# Reading a minibinder's interface with ribosomal protein uL18

A phenylalanine juts from a helix on bacterial uL18, a protein of the large ribosomal subunit. Beside it lies a stretch of β-sheet carrying more aromatic rings, bordered by a polar loop. Together they form the site for a 66-residue helical minibinder.

The target sequence: MSNTMKKEQVKRQRRHKKIRAKIKGTASRPRLCVFRSNQHIYVQLIDDQKGKTLMSCSDFEIKKQKTLTKLELAKEIGLALAKKALKEEIRKIVFDRAGYKYHGRIKAIADGAREGGLEF

The starting binder sequence: SEEEERQRRLAELKKAVRAMMLHLKEKYGVSEEDFERAVERLRRAEDEGQANQVYDDFIDVVKAAQ

Here is the predicted structure of the unmutated complex.
Amino acid sequence: MSNTMKKEQVKRQRRHKKIRAKIKGTASRPRLCVFRSNQHIYVQLIDDQKGKTLMSCSDFEIKKQKTLTKLELAKEIGLALAKKALKEEIRKIVFDRAGYKYHGRIKAIADGAREGGLEF
Amino acid sequence: SEEEERQRRLAELKKAVRAMMLHLKEKYGVSEEDFERAVERLRRAEDEGQANQVYDDFIDVVKAAQ
């Protein structure tokens, strides 16, 4: 009886966590999502209500990438995305780790986005 | 379910990859034929790894157009 109650409580908590981890963006507060291919990183701002990518930035767009460390490049990507967002009057975003740990290049992207003026 | 979430994430990734490839095509002058070939490969991708490979291969196409 006690174990059954704990089991159902844990299942409910996991469902709640999974639902809360389903981060949703809007046109005014889009979701910043990171995708890593085998060789590249790109980021996007997504309006989940309309299922649209509002803007994106790839590491290929960073002119100095060959002279940057991977962390420096990640930060520049976040900064570049932030500049695009501010041009469209988007200041507030929701950061989506997409299942990655918040350190290394993922943290660097977030740091660059904040330095570029995005609030989250 | 996990499979439904996986398919949603795959669809989201494909939209992102297509949008970025289109941006790069327009910015760097990739031919319409090369772009459409990459888009068709992306449509047929069955998982995130395949979609990511389409993106990586498209970067090589962009570099060759330089």

Binder helix 1 lies across the target's strands, from R31 past F35 and Y42 to S56, C57 and S58. Helix 3 meets the target's loop from S37 to H40, and both helices reach that phenylalanine, F60.

All structures and binding effects here are computational predictions that only experiments could confirm. Each variant is made from the running best, initially the starting design, and compared with it.

## The polar loop and the neighboring strands

The first variant is V17F/D56S. Binder V17, on helix 1, only grazes target Y42, while D56, on helix 3, hydrogen-bonds to target S37 and the backbone of N38 and Q39. The pair is predicted to diminish binding, and no reliable pose emerges. Serine may be too short to replace aspartate in the loop, or phenylalanine may crowd the sheet.

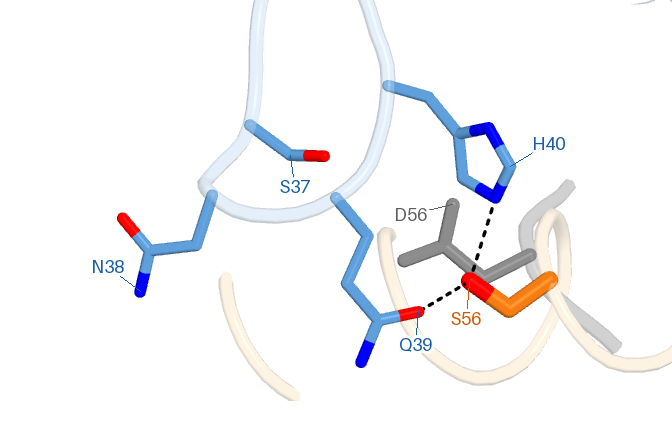
D56S beside target S37, N38, Q39 and H40, with the old side chain in gray, the new one in orange and target residues in blue. Only one of the repeated predictions is pictured each time, with dashes for its possible hydrogen bonds; the text follows the consensus of the predictions, so the two can differ.

M20W/K63W replaces a methionine lying along target S56, C57 and S58 and a lysine resting against target F60. This is a much poorer predicted binder, with no dependable placement. A rigid indole probably cannot follow the strand as flexible methionine does, though either tryptophan could be responsible.

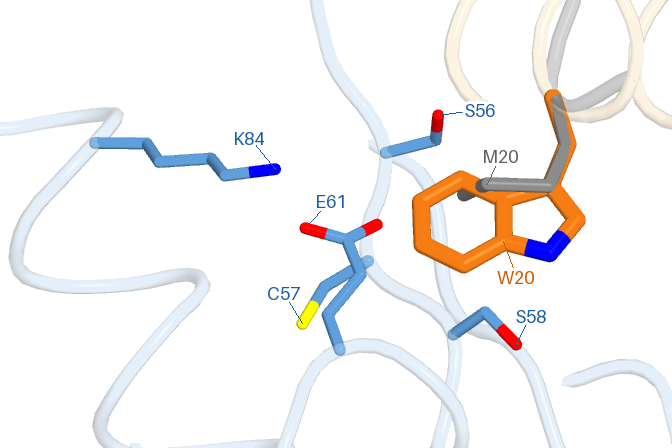
M20W, laid onto the earlier design's pose, near target S56, C57, S58, E61 and K84.

In V17I/N52Y, the valine near target Y42 changes along with a helix 3 asparagine that touches target S37 and hydrogen-bonds to the backbone of R36. The substitutions are predicted to boost binding greatly, and both enter the running best. Binder Y52 lies against target R36 and S37, I17 still only brushes Y42, and binder E12 loses its salt bridge to target R31. The larger side chains may bury more surface, but neither can be credited alone.

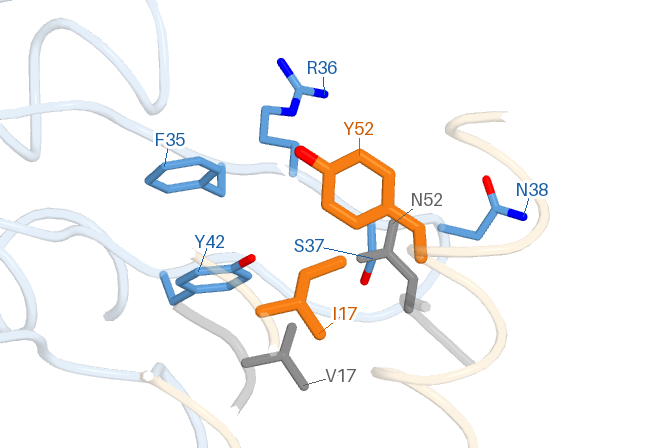
N52Y and V17I among target F35, R36, S37, N38 and Y42.

Next comes E48V/Y55F, on helix 3. Binder E48 has no lasting target contact, whereas Y55 sits against target H40 and Y42 and hydrogen-bonds to S58. The result is a poorer predicted binder. The pose shifts, and F55 meets target F35, S37 and Y42, which suggests that the tyrosine hydroxyl helps hold the ring in register.

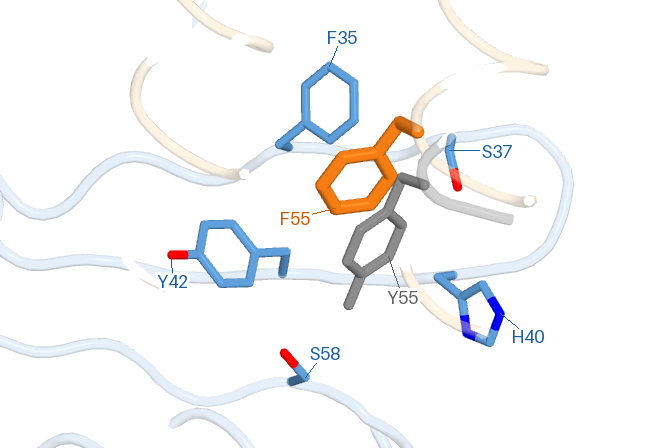
Y55F with target F35, S37, H40, Y42 and S58.

M20I/D56L alters the methionine spanning target Y42 and S56 through S58, plus the aspartate bonded to target S37 and the Q39 backbone. Predicted binding diminishes sharply, and the binder's position becomes uncertain. Leucine resembles aspartate in shape, but its side chain cannot accept hydrogen bonds, a likely cost beside this loop. Branched isoleucine may also lack methionine's reach.

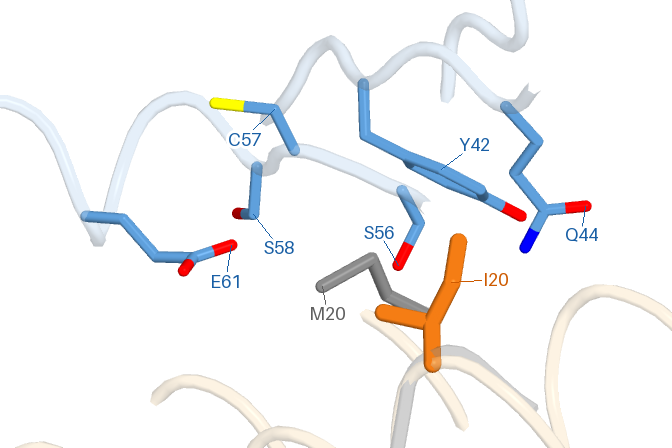
M20I, overlaid on the earlier design's pose, with target Y42, Q44, S56, C57 and S58.

## Along helix 1, from the sheet to the target's helix

Binder A16 touches target F35 and hydrogen-bonds through its backbone to Q44, while binder L24 leans on target E61. Changing them with A16Q/L24A gives a far poorer predicted binder. Q16 still reaches both partners, but A24 only skims target F60, and binder M20 lets go of target S56 and S58. Adding bulk at one point and removing it at another may change how the helix sits.

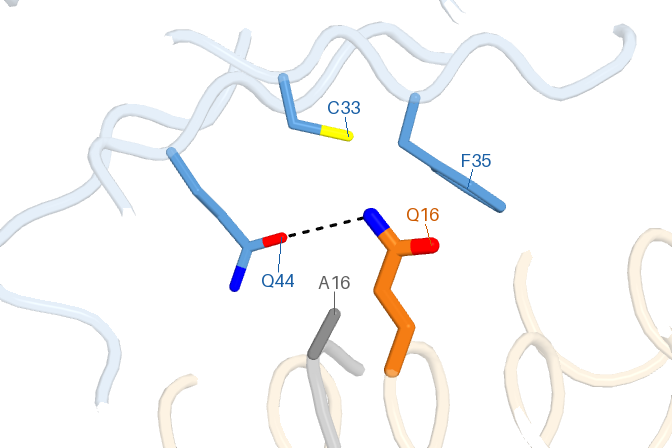
A16Q next to target C33, F35 and Q44.

L24V/Y52N shortens the leucine on target E61 and restores asparagine in place of the tyrosine on target R36 and S37. Predicted binding is essentially unchanged, so the running best keeps L24 and Y52. V24 makes glancing contact with target F60, N52 touches target S37, and binder E12 regains its salt bridge to R31. Tyrosine at 52 therefore looks dispensable here, although opposing effects could be cancelling.

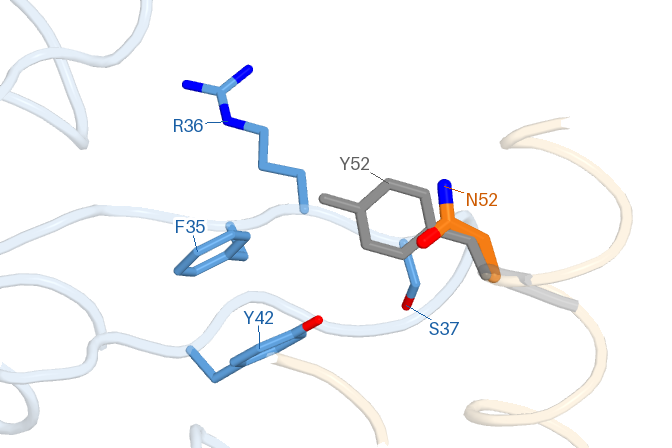
Y52N beside target F35, R36, S37 and Y42.

With E12D/L24Y, the substitutions fall on a glutamate that currently has no steady partner and on the same leucine against target E61. They are predicted to diminish binding severely, leaving no well-defined complex. The tyrosine ring may be too large for the space beside the target's helix.

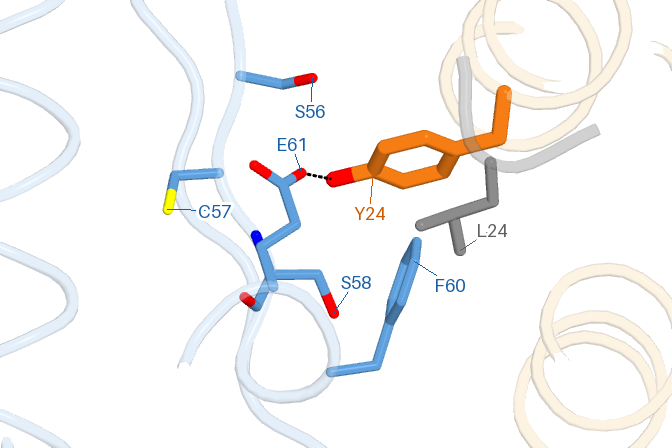
L24Y near target S56, C57, S58, F60 and E61.

E5T/L24I swaps that E61-facing leucine for its isomer and changes binder E5, which makes no consistent target contact. This variant is a much poorer predicted binder. I24 settles against target Y42 and F60, while binder A16 loses target F35 and Q44, and M20 loses S56. Branching close to the backbone may reseat the helix, but valine branches there too and was tolerated alongside Y52N, so the explanation is incomplete.

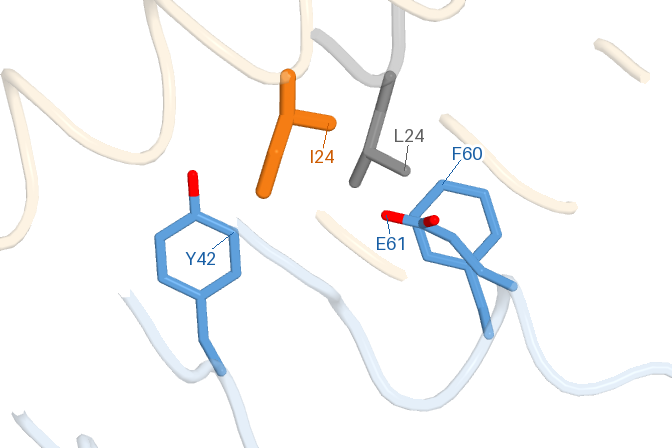
L24I with target Y42, F60 and E61.

## Charged side chains and aromatic neighbors

E48R/D56F reverses a binder charge that has no regular partner and puts a ring in place of the aspartate bonded to target S37 and Q39. Binding is predicted to diminish greatly, and no trustworthy pose is found. Phenylalanine probably crowds the loop while offering its hydrogen-bond donors no comparable partner.

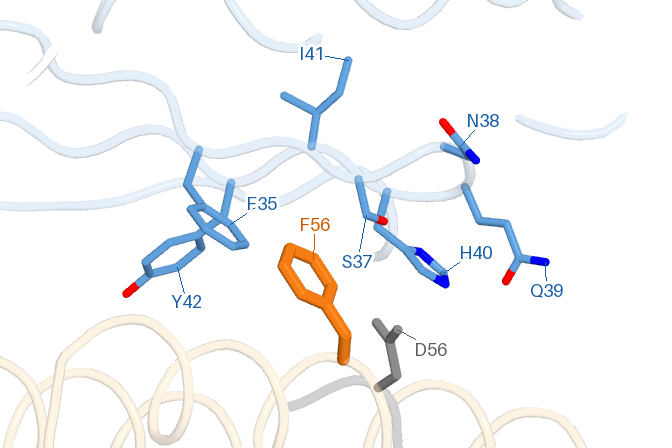
D56F at the target loop from S37 to H40, with F35 and Y42 nearby.

I17L/H23E changes the isoleucine that brushes target Y42 and a helix 1 histidine that hydrogen-bonds to target E61. The outcome is a far poorer predicted binder. L17 now presses against target Y42, and E23 hydrogen-bonds to target S56 and forms a salt bridge with K84. However, E23 also lies near the negative E61, which binder L24 no longer touches. Charge repulsion or leucine's fit against the ring could outweigh the new contacts.

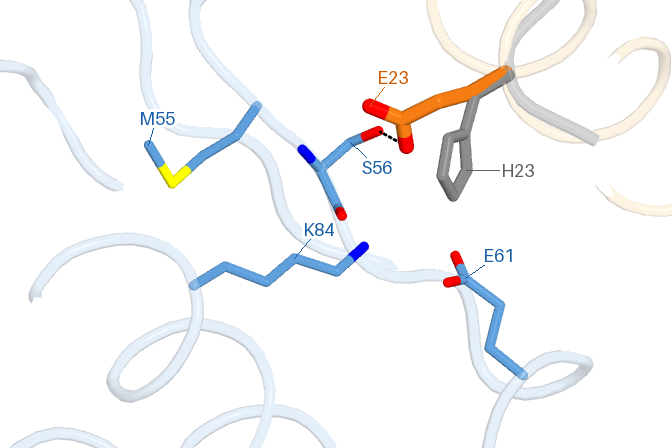
H23E among target M55, S56, E61 and K84.

Binder A19 rests on target T53, and binder V62 on target F60. Enlarging both with A19Y/V62Y is predicted to diminish binding heavily. The binder has no convincing placement, plausibly because positions where small side chains already reach the target leave little room for rings.

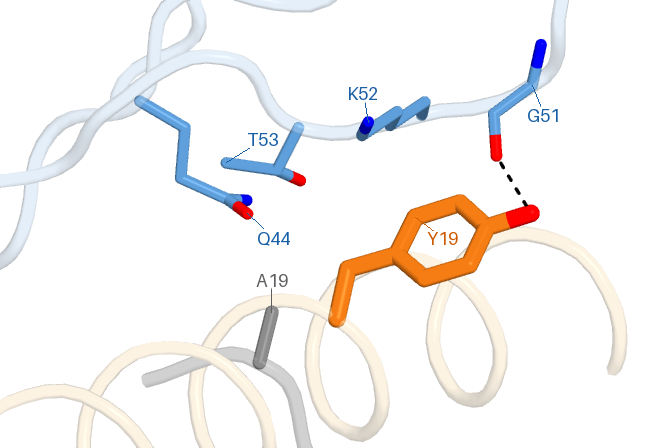
A19Y beside target Q44, G51, K52 and T53.

L13E/I59V replaces the leucine covering target F35 and trims the isoleucine between target H40 and F60. It makes a much poorer predicted binder. E13 hardly reaches F35, V59 keeps only H40, and binder A16 and M20 lose contacts as well. A carboxylate is likely a poor cover for an aromatic ring, and valine seems too short to span both partners.

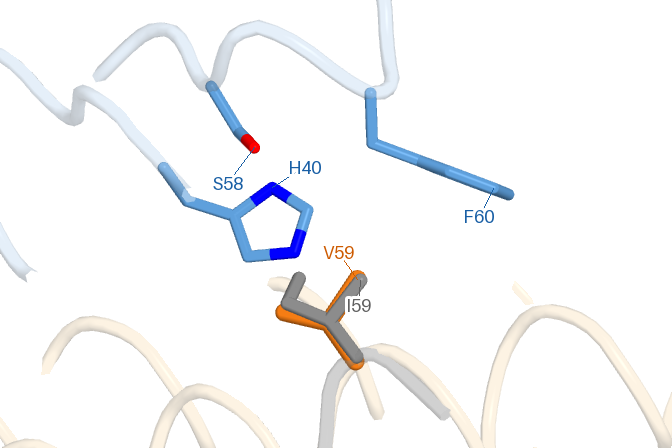
I59V with target H40, S58 and F60.

In I17T/H23E, threonine replaces the isoleucine at the edge of target Y42, and glutamate replaces the histidine bonded to target E61. This combination is predicted to boost binding greatly and becomes the running best. T17 hydrogen-bonds to target Y42, while E23 bonds to both the side chain and backbone of target S56 and pairs with K84. Binder L24 adds a contact with target S58.

This variant differs from I17L/H23E only at position 17, so threonine is clearly favored over leucine when E23 is present. Its small, polar side chain may satisfy the tyrosine hydroxyl and let the glutamate settle against the strand. What E23 contributes alone remains untested.

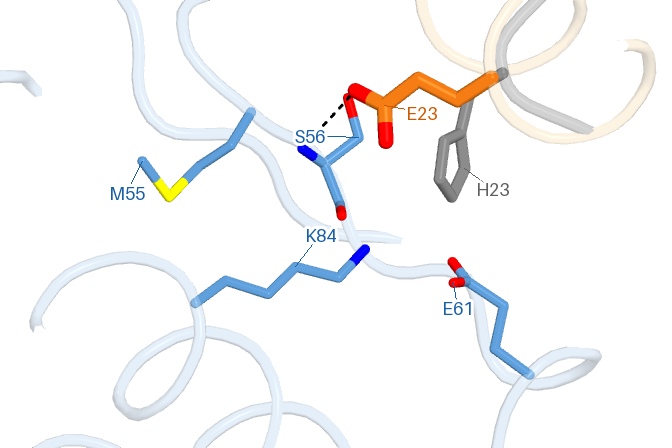
H23E, here accompanying I17T, near target M55, S56, E61 and K84.

## The rim and the center of the interface

In the new running best, binder E12 again forms a salt bridge with target R31, and L24 touches target S58 and E61. E12A/L24V changes both and is a far poorer predicted binder. The salt bridge disappears, V24 moves onto target Y42, and the pose shifts, taking binder L13 and A16 off target F35 and bringing binder K27 near the similarly charged target K84. Since L24V was tolerated earlier, the cause may be the missing bridge or the changed surroundings.

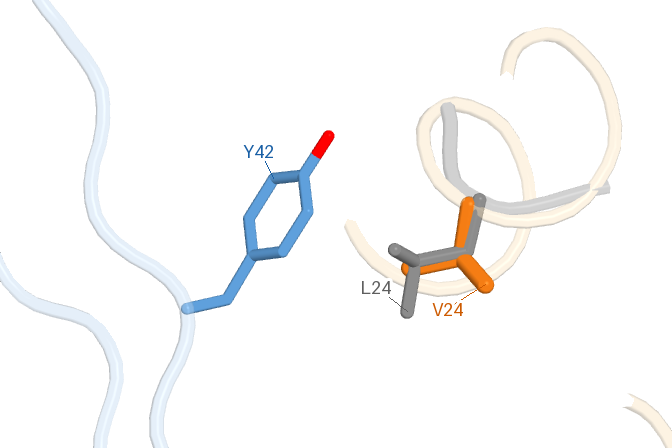
L24V beside target Y42, with the old binder laid onto the new pose.

D56T/I59V changes neighbors on helix 3: the aspartate bonded to target S37 and Q39, and the isoleucine against target H40 and F60. Predicted binding diminishes steeply, with no settled pose. Threonine's hydroxyl may be an inadequate stand-in for a carboxylate, and valine could loosen the adjacent packing.

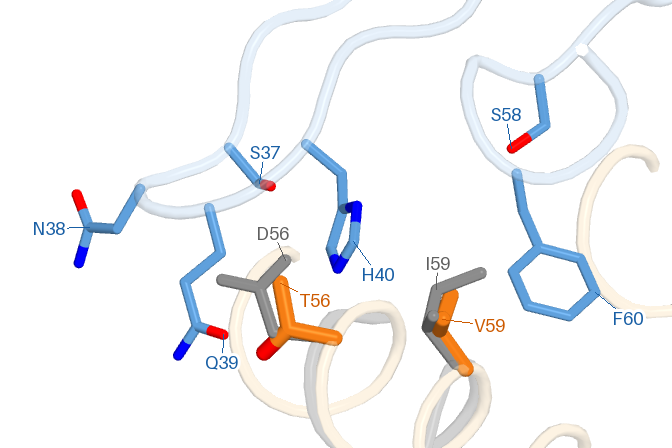
D56T and I59V, superimposed on the earlier design's pose, with target S37 through H40, S58 and F60.

Y55F/K63E removes the hydroxyl bonded to target S58 and reverses the charge of the lysine lying on target F60. The variant is a much poorer predicted binder and cannot be placed with confidence. That fits a positioning role for the hydroxyl, although glutamate may also cover the target's ring less well than lysine's long chain.

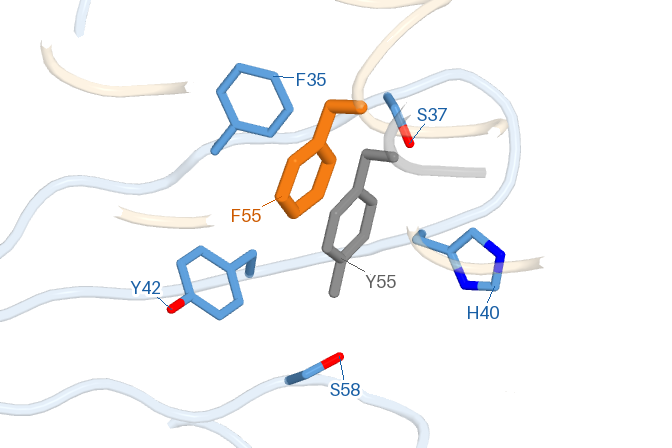
Y55F, here accompanying K63E, among target F35, S37, H40, Y42 and S58.

D56F/I59V again changes the loop-bound aspartate and the isoleucine spanning target H40 and F60. Together they are predicted to diminish binding greatly, and no clear arrangement results. Lost loop hydrogen bonds are a likely cause, though the shorter valine may share the blame.

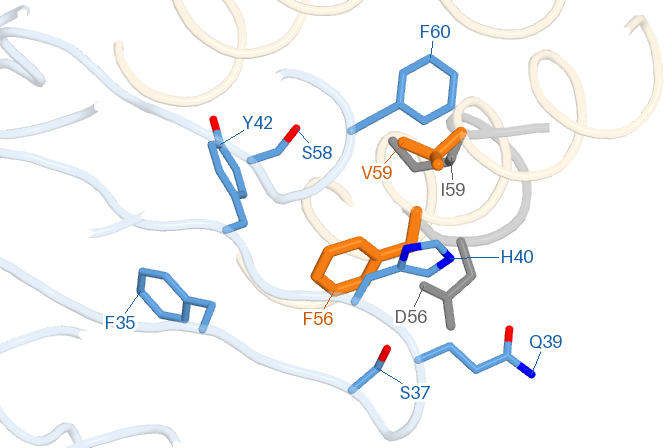
D56F and I59V near target S37, Q39, H40, Y42, S58 and F60.

E12L/M20Q makes the salt-bridge partner of target R31 nonpolar, and makes the methionine across target Y42 and S56 through S58 polar. This is a poorer predicted binder. L12 finds no stable partner. Q20 stays against Y42 and hydrogen-bonds to target Q44 and S56, but binder E23 loses its bond to the S56 backbone and sits close to target E61. The new hydrogen bonds apparently do not repay the lost packing and charge pairing.

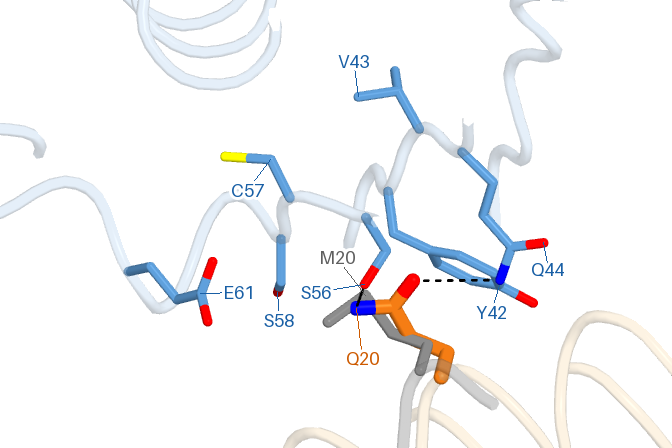
M20Q with target Y42, Q44, S56, C57, S58 and E61.

## The whole interface

The best design overall carries V17T/H23E/N52Y relative to the start. It is a far better predicted binder than the starting design, with a confidently modelled interface.

Its sequence: SEEEERQRRLAELKKATRAMMLELKEKYGVSEEDFERAVERLRRAEDEGQAYQVYDDFIDVVKAAQ

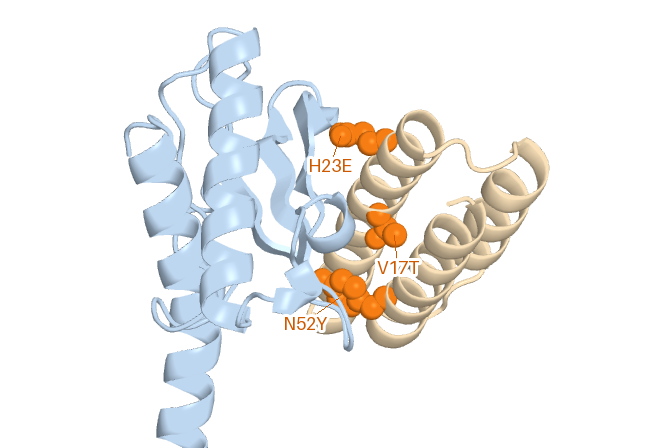
The final complex, with the target in pale blue, the binder in pale orange and the side chains changed by V17T/H23E/N52Y as orange spheres.

Because the substitutions come in pairs, most preferences at single positions are inferences. On binder helix 1, the predictions favor nonpolar L13 and small A16 over target F35, small A19 against target T53, and flexible M20 along the strand from S56 to S58. They favor threonine at 17, bonded to target Y42, together with glutamate at 23, reaching target S56 and K84. Leucine is the safest choice at 24, and glutamate at 12 can pair with target R31.

On helix 3, the predictions favor aspartate at 56 for the target's polar loop, since every variant replacing it fares worse. They also favor tyrosine at 55, with its hydroxyl on target S58, and I59, V62 and K63 around target F60. Binder position 52 appears more forgiving, accepting tyrosine or asparagine.

The changes to avoid, by these predictions, are large rings at closely fitted binder positions such as 19, 20 and 24, a charge against target F35, and side chains that give up the hydrogen bonds made by binder Y55 and D56.